# Mutating a minibinder against a bacterial response regulator receiver protein

The starting design is a 66-residue helical minibinder, and its target is a bacterial response regulator receiver protein. All structures here are predicted, and every judgment of binding is computed from them rather than measured.

Target sequence: MSGENGGQVNGGQDGGQNVRTERQPQGRTRVLILDDEPIVCKRLKPAFQKAGYDVETFTDSGAALARVEEAPFDIVITDLKMEGTDGLEFLKRVKARRPETGVIVITGFATLETARESFREGAFDFVAKPFKLKDILDTVARMQQGASKGTATGAGS

Starting binder: MALREALLRRYPPRNPEYRRAHERFFRAKRRAEANFPDRASRAYREARRRIMLRLLDELIAIERAQ

Here is the predicted structure of the unmutated complex.
């Protein structure tokens, strides 16, 4: 009866995971993906959704930043090479807003200096294009493991 | 390709300078794991981040000296 809140837009908040009720309902890990190449977003979104994540994708950094300011994300995956845009600035803003958010950088513009700058600004990991979907999924899984396994001190990893 | 894997491929330990940089990285990582048993903790993540930064700084310096 109230299952119709399963509207894919943003419905499902309460109804999705806890309708079974025997296991502890938990909001899914929320992932934001920012890459100005739509094909990257189109590849990553279904893969992460299939792995059990709540996923939002953006090709525009301004829209992605506005979204981060509206709602918390556990994981952000971002490209740095976007024309005239501030992928590094986006990373800075995400971490300033919520230090707990794990940020993974994926870029085809990979240099030692670019990787160094990303880690200086708080990135958890840096992945060069081309990449396999499995590698990104594995990186994200590593970011989360400790939070559920050894410590309750609220850090993804 | 994850960064660590990419660095090992691009800067292989066959070269003695790269090998020493990678060895310092691995030693520091093991020490951090011993000091911070919870790998999800903020403290471990910060230690890991600093260790990666040191490796990158070292590789950049080696590359510039060549």
């Amino acid at each position: 009866m109230s299952g119709e809140n399963g509207g894919q837009v943003n419905g499902g908040q309460d109804g999705g995971q806890n309708v079974r009720t025997e296991r502890q309902p938990q909001g899914r890990t929320r992932v934001l993906i920012l890459d100005d190449e739509p094909i990257v977003c189109k590849r990553l979104k279904p893969a992460f959704q299939k792995a059990g994540y709540d996923v939002e994708t953006f090709t525009d950094s301004g829209a992605a930043l506005a979204r981060v300011e509206e709602a918390p994300f556990d994981i952000v995956i971002t490209d740095l090479k976007m024309e005239g845009t501030d992928g590094l600035e986006f990373l800075k803003r995400v971490k300033a807003r919520r230090p707990e958010t794990g940020v993974i950088v994926i870029t085809g513009f990979a240099t030692l200096e670019t990787a160094r700058e990303s880690f200086r600004e708080g990135a958890f990991d840096f992945v060069a294009k081309p990449f396999k979907l499995k590698d990104i999924l594995d990186t994200v899984a590593r970011m989360q493991q400790g939070a559920s396994k050894g410590t309750a001190t609220g850090a993804g990893s | 390709m994850a960064l660590r894997e990419a660095l090992l491929r691009r800067y292989p330990p066959r070269n003695p300078e790269y090998r020493r940089a990678h060895e310092r990285f691995f030693r520091a990582k093991r020490r951090a794991e011993a000091n911070f048993p919870d790998r999800a903790s903020r403290a471990y993540r910060e230690a890991r981040r600093r260790i990666m930064l040191r490796l990158l700084d070292e590789l950049i310096a080696i590359e510039r000296a060549q």

The binder lays its third helix along the target helix spanning Leu112 to Arg120. Binder residues Met52, Leu53 and Leu56 gather around the target's Phe119, while Arg48, Asp57 and Arg64 form salt bridges with Asp125, Arg116 and Glu113, respectively. At the binder's N-terminus, Met1 and Leu3 make backbone hydrogen bonds to a target strand.

Throughout, residues numbered up to 66 belong to the binder and higher numbers to the target. Each candidate is built on and compared with the baseline, the best design so far.

## Met1→Phe + Leu56→Phe

Met1 makes a backbone hydrogen bond with Ala128, and Leu56 rests against Ala115, Arg116 and Phe119. The candidate underperforms in silico.

The binder shifts, leaving Phe1 on Asp125 and Phe56 on Leu112 and Arg116. Both position 56 and Leu3 lose Phe119. The rings may be too bulky for the original fit, though neither is tested alone.

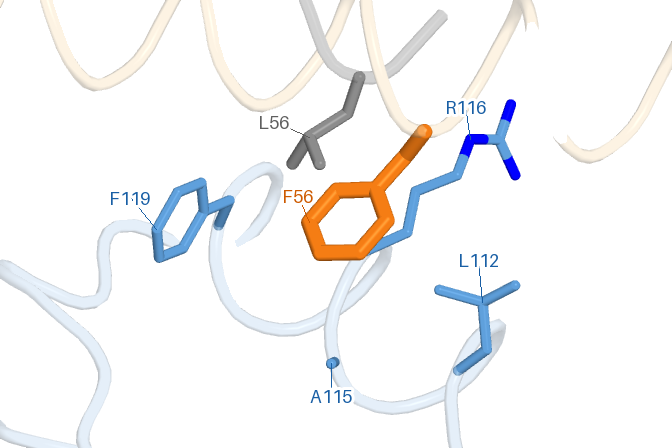
Leu56→Phe beside Leu112, Ala115, Arg116 and Phe119, with the old side chain in gray, the new one in orange and target residues in blue. The close-ups each come from a single predicted structure, whose polar contacts are dashed; a bond that most other predictions lack is treated as absent in the text.

## Leu56→Val

The same leucine, seated on Ala115, Arg116 and Phe119, now becomes smaller. In silico, the result is about level with the baseline, which stays.

Val56 touches Leu112 and Arg116 but not Phe119. Losing that contact at this position is apparently tolerable with a compact hydrophobic side chain.

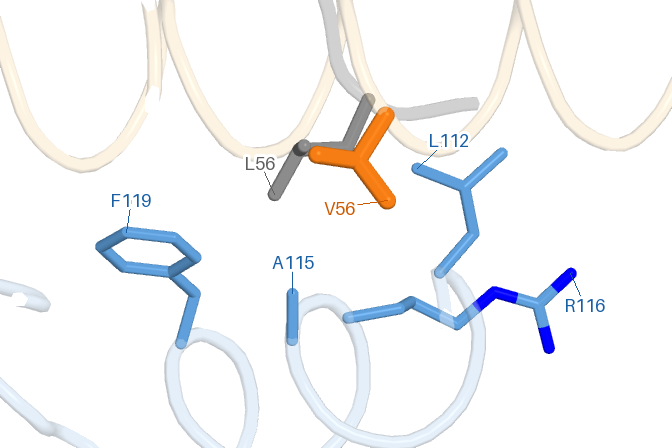
Leu56→Val with Leu112, Ala115, Arg116 and Phe119.

## Ala2→Leu + Asp57→Glu

Ala2 only grazes Phe126 and Val127, while Asp57 pairs with Arg116. This candidate outperforms the starting design in silico and becomes the baseline.

Leu2 reaches Asp135, and Glu57 lies against Arg116. The salt bridges from position 57 to Arg116 and from Arg48 to Asp125 drop out. Longer side chains may compensate by covering more surface, but the credit cannot be divided between them.

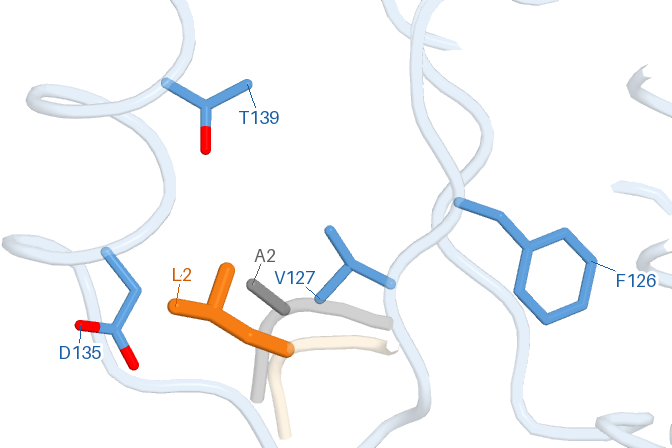
Ala2→Leu with Phe126, Val127, Asp135 and Thr139.

## Arg45→Lys

In the current baseline, Arg45 on helix 3 touches Phe124 and hydrogen-bonds to the Glu100 backbone. Lysine outperforms it in silico and is carried forward.

Lys45 contacts Met143 and hydrogen-bonds to its backbone. Arg48 recovers its Asp125 salt bridge and bonds to the Phe124 backbone, while Leu59 meets Leu112. The slimmer cation may let the whole helix settle more closely.

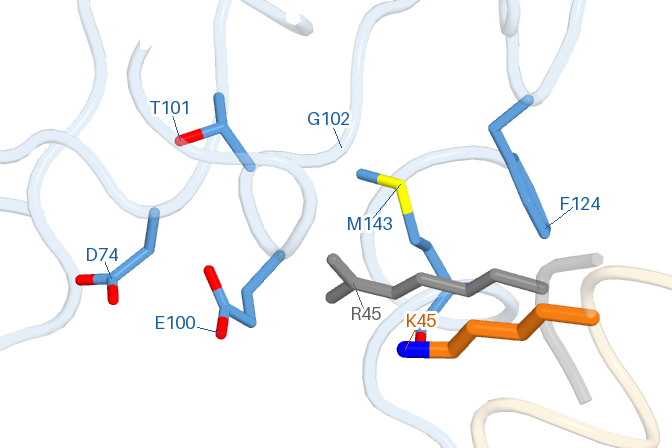
Arg45→Lys near Glu100, Phe124 and Met143.

## Arg49→Gln

Arg49 lies across Phe119 and Gly122 and donates a hydrogen bond to the Phe119 backbone. With glutamine, the design underperforms in silico by a wide margin.

Gln49 keeps the hydrogen bond and the Gly122 contact but stops packing against Phe119. Arg48 also loses its bonds to Phe124 and Asp125. A hydrogen bond alone seems insufficient here, perhaps because arginine's length and charge matter too.

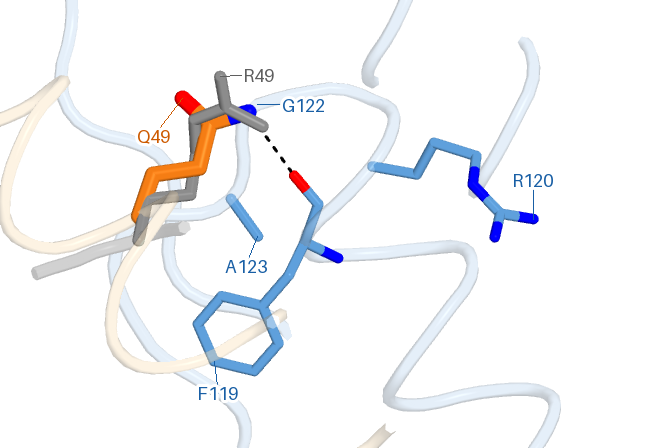
Arg49→Gln with Phe119, Arg120, Gly122 and Ala123.

## Leu2→Met + Ile60→Thr

Leu2 touches Asp135, and Ile60 sits against Leu112 and Arg116. The pair of mutations underperforms in silico.

Met2 adds a contact with Val127, but Thr60 hardly reaches either of isoleucine's partners. Arg48's two polar links and Glu57's packing against Arg116 also disappear. Reduced hydrophobic cover at position 60 is a plausible cause.

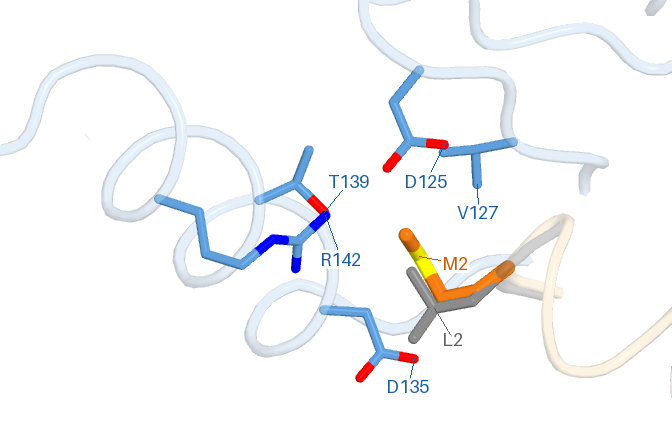
Leu2→Met near Val127, Asp135 and Thr139.

## Glu5→Arg + Glu63→Phe

Glu5, on helix 1, sits near the similarly charged Asp135, and Glu63 just brushes Leu112. In silico, the candidate underperforms the baseline.

Arg5 turns the repulsion into a salt bridge, while Phe63 remains only marginally in contact with Leu112. The contacts do not explain the decline, but a new ion pair evidently does not guarantee a better design.

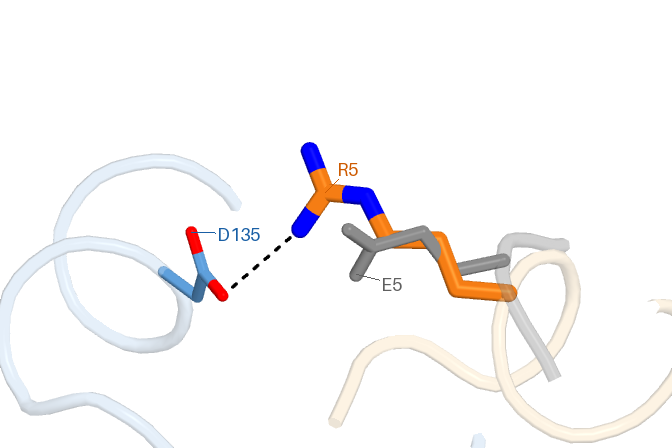
Glu5→Arg with Asp135.

## Tyr11→Ile + Lys45→Arg

Tyr11 reaches from a loop to Leu112, while Lys45 engages Met143. The combination underperforms in silico.

Ile11 largely loses Leu112, although Leu7 moves into contact with it. Arg45 bonds to the backbones of Glu100 and Met143 and touches Phe124 and Met143. The result fits the earlier preference for lysine despite arginine's extra contacts, though losing the tyrosine ring may also contribute.

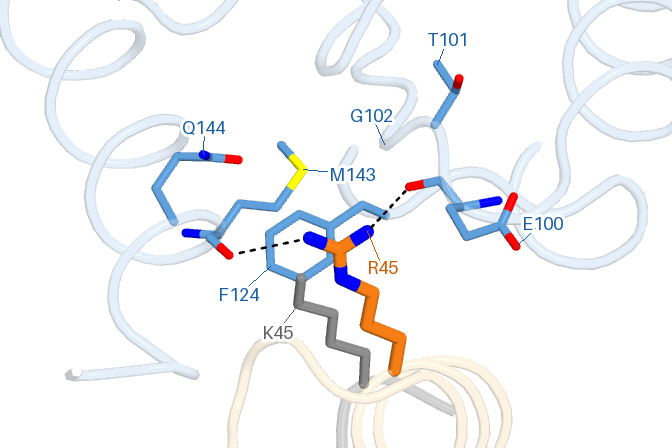
Lys45→Arg near Glu100, Phe124 and Met143.

## Glu57→Tyr

In this baseline, Glu57 lies against Arg116 and forms a salt bridge with Arg120. Tyrosine underperforms glutamate in silico.

Tyr57 preserves the Arg116 contact but cannot make the salt bridge. A negative charge probably suits a position flanked by two target arginines.

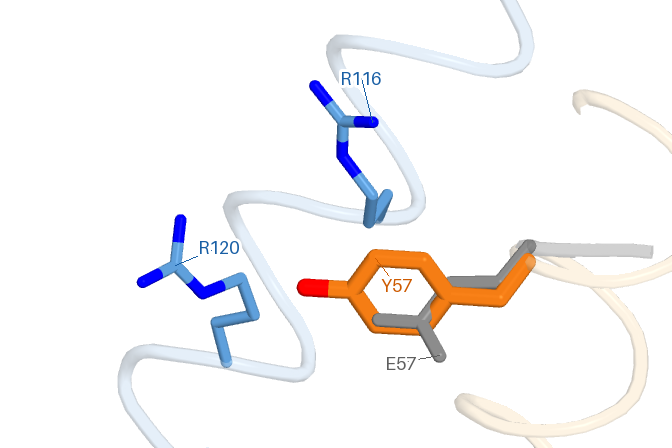
Glu57→Tyr with Arg116 and Arg120.

## Glu5→Leu + Met52→Glu

Glu5 neighbors Asp135, and Met52 leans on Phe119. Here the design underperforms heavily in silico.

Leu5 makes no lasting target contact. Glu52 still touches Phe119, but Met1 loses its backbone bonds to Ala128 and Pro130, and Arg48 loses its bond to Phe124. The likelier culprit is a carboxylate stripped of water against an aromatic ring, although that change is not isolated.

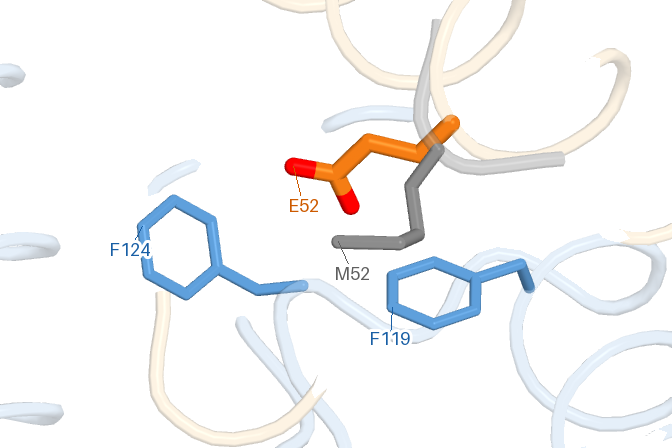
Met52→Glu with Phe119 and Phe124.

## Arg39→Ser + Ile60→Gln

The loop residue Arg39 skims Gln145 and Gly146, while Ile60 covers Leu112 and Arg116. Together, the mutations underperform in silico.

Ser39 hydrogen-bonds to the Gly146 backbone, and Gln60 bonds to Arg116 while still touching Leu112. Exposed hydrogen bonds compete with water and may add little. Both candidates with a polar residue at position 60 fall behind, though each carries another mutation.

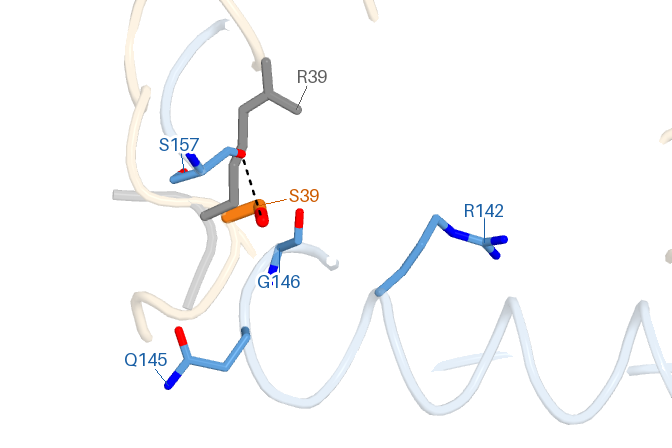
Arg39→Ser near Arg142, Gln145 and Gly146.

## Ala40→Asn

Ala40, in the same loop, touches Ala147 and shares a backbone hydrogen bond with Gln145. The asparagine variant underperforms in silico.

Both interactions give way to glancing contacts with Met143, Gln145, Gly146 and Thr151. A small side chain may be what lets the two backbones approach.

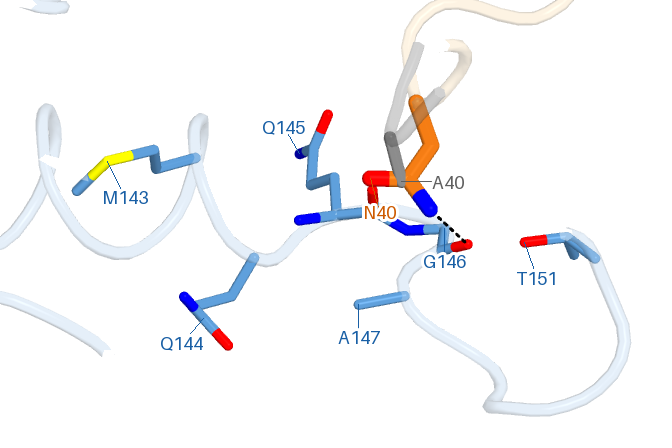
Ala40→Asn near Met143, Gln145, Gly146, Ala147 and Thr151.

## Glu63→Met

Glu63 sits at the end of the interface, with only a faint Leu112 contact. The in silico outcome is essentially unchanged, so the baseline keeps glutamate.

Met63 does settle against Leu112. Extra hydrophobic contact this far out seems to offer little.

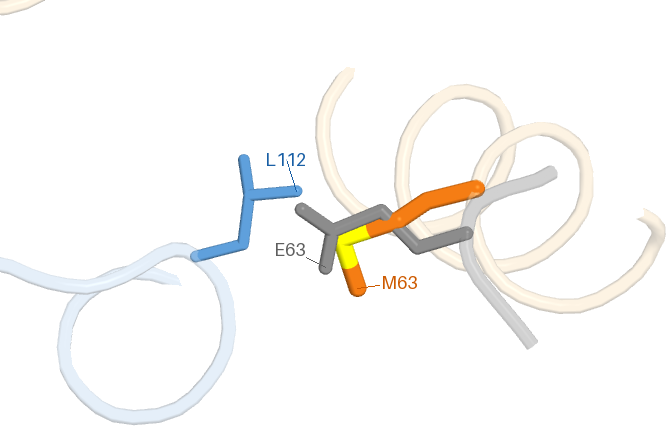
Glu63→Met with Leu112.

## Arg49→Leu

Arg49 contacts Phe119 and Gly122 and bonds to the Phe119 backbone. In silico, leucine underperforms it by a large amount.

Leu49 keeps the Phe119 packing but loses the hydrogen bond and Gly122. Glutamine showed the opposite pattern, suggesting that this position needs both packing and a hydrogen-bond donor.

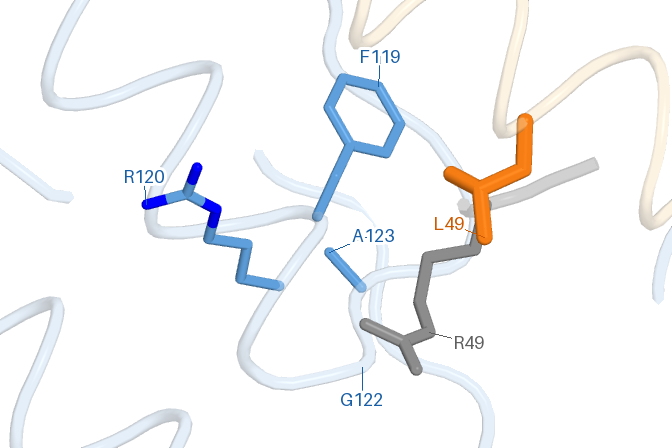
Arg49→Leu with Phe119, Arg120, Gly122 and Ala123.

## Asp38→Asn + Arg48→Ile

Asp38 lightly touches Gly146 and Ala147. Arg48 lies on Phe124, bonds to its backbone and pairs with Asp125, though it is also near the like-charged Arg142. The candidate underperforms in silico.

Neither new residue holds a target contact, and the binder shifts. Arg48 had far more interactions to lose, so its replacement probably matters more.

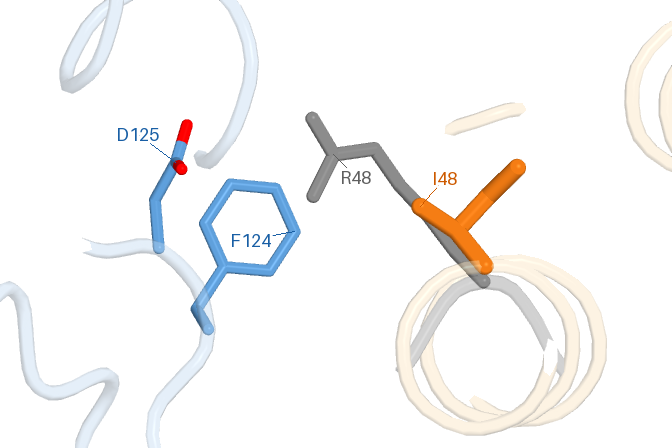
Arg48→Ile with Phe124 and Asp125.

## Leu53→Tyr + Glu57→Ser

Leu53 nestles among Arg116, Phe119 and Arg120, and Glu57 engages both arginines. In silico, this pairing underperforms.

Tyr53 keeps the arginines but loses Phe119. Ser57 has no salt bridge and scarcely reaches Arg116, and Leu59 leaves Leu112. Either mutation could be responsible, with the lost charge echoing Glu57→Tyr.

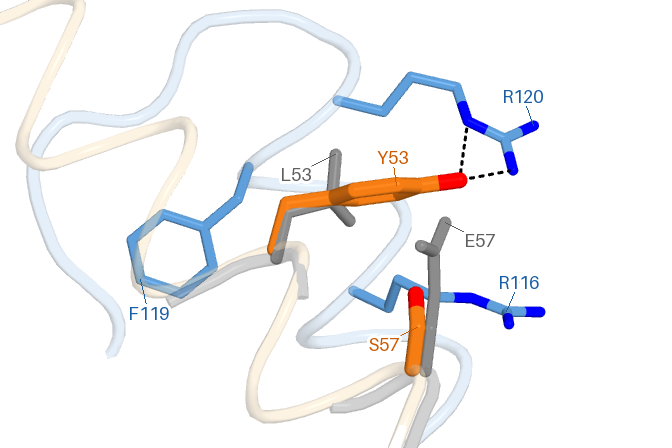
Leu53→Tyr + Glu57→Ser with Arg116, Phe119 and Arg120.

## Glu5→Val + Leu53→Ile

Glu5 is still close to Asp135, and Leu53 touches Arg116, Phe119 and Arg120. The candidate outperforms the baseline in silico and replaces it.

Val5 has no stable target contact but removes the like-charge pairing. Ile53 keeps Phe119 and Arg120 while releasing Arg116. Less repulsion or a better hydrophobic fit could explain the gain. The earlier candidates that replaced Glu5 fell behind, so removing that charge does not ensure improvement.

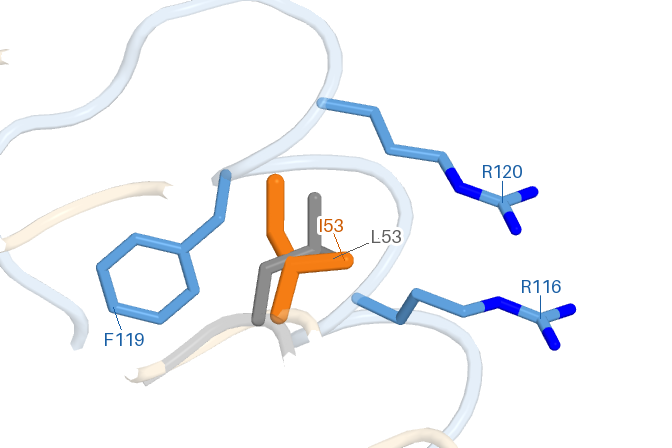
Leu53→Ile with Arg116, Phe119 and Arg120.

## Arg42→Leu + Arg49→Glu

Arg42 has no persistent target contact, whereas Arg49 holds Phe119 and Gly122. The design underperforms drastically in silico.

The prediction yields no reliable arrangement of the complex, so new contacts cannot be assigned. Glutamate cannot donate arginine's hydrogen bond and would likely face a backbone carbonyl unfavorably, making position 49 the main suspect.

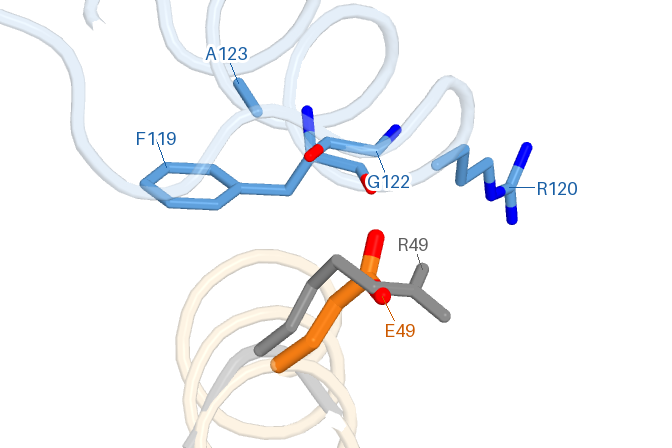
Arg49→Glu, laid onto the earlier design's pose, with Phe119, Arg120, Gly122 and Ala123.

## Leu2→Met + Arg49→Ile

Leu2 rests on Asp135, and Arg49 bonds to the Phe119 backbone while touching Phe119 and Gly122. In silico, the candidate severely underperforms.

Again the binder cannot be placed with confidence. Met2 appeared earlier in a well-defined complex, so the likelier cause is Ile49, which like leucine has no side-chain donor.

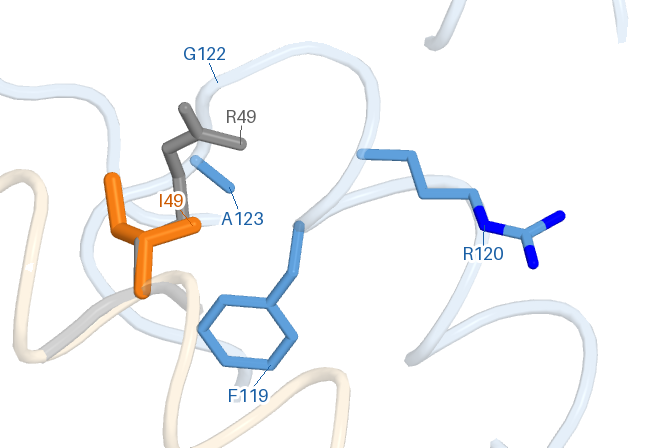
Arg49→Ile, laid onto the earlier design's pose, with Phe119, Arg120, Gly122 and Ala123.

## The resulting design

The best design carries Ala2→Leu + Glu5→Val + Arg45→Lys + Leu53→Ile + Asp57→Glu. It far outperforms the starting design in silico, and its interface is predicted with confidence.

Final binder: MLLRVALLRRYPPRNPEYRRAHERFFRAKRRAEANFPDRASRAYKEARRRIMIRLLEELIAIERAQ

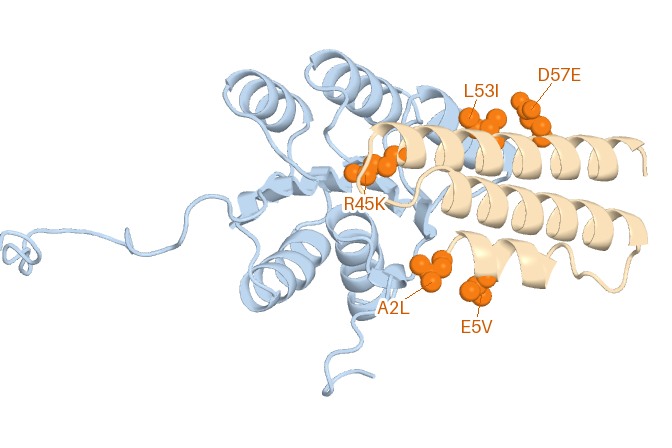
The final complex, with the target in pale blue, the binder in pale orange and side chains that differ from the start as orange spheres.

## What this target wants from a binder

The predictions favor hydrophobic, non-aromatic side chains around the target's Phe119, supplied by Leu3, Met52, Ile53 and Leu56, with valine tolerated at 56. Tyr11, Leu59 and Ile60 extend this cover to Leu112, while the N-terminus adds backbone bonds to Ala128 and Pro130.

The clearest preference is for arginine at 49, which both lies against Phe119 and bonds to its backbone. Every candidate replacing it falls far behind. The predictions also favor Arg48 facing Phe124 and Asp125, lysine over arginine at 45 near Met143, an acidic residue at 57 beside Arg116 and Arg120, and a small residue at 40. Arg64 pairs with Glu113 but is never varied.

On the weaker evidence of paired mutations, the predictions disfavor a negative charge at 52, aromatic rings at 53 or 56, and polar residues at 60. Adding contacts at the margins, at positions 5, 39 or 63, brings no predicted gain in the candidates that do so.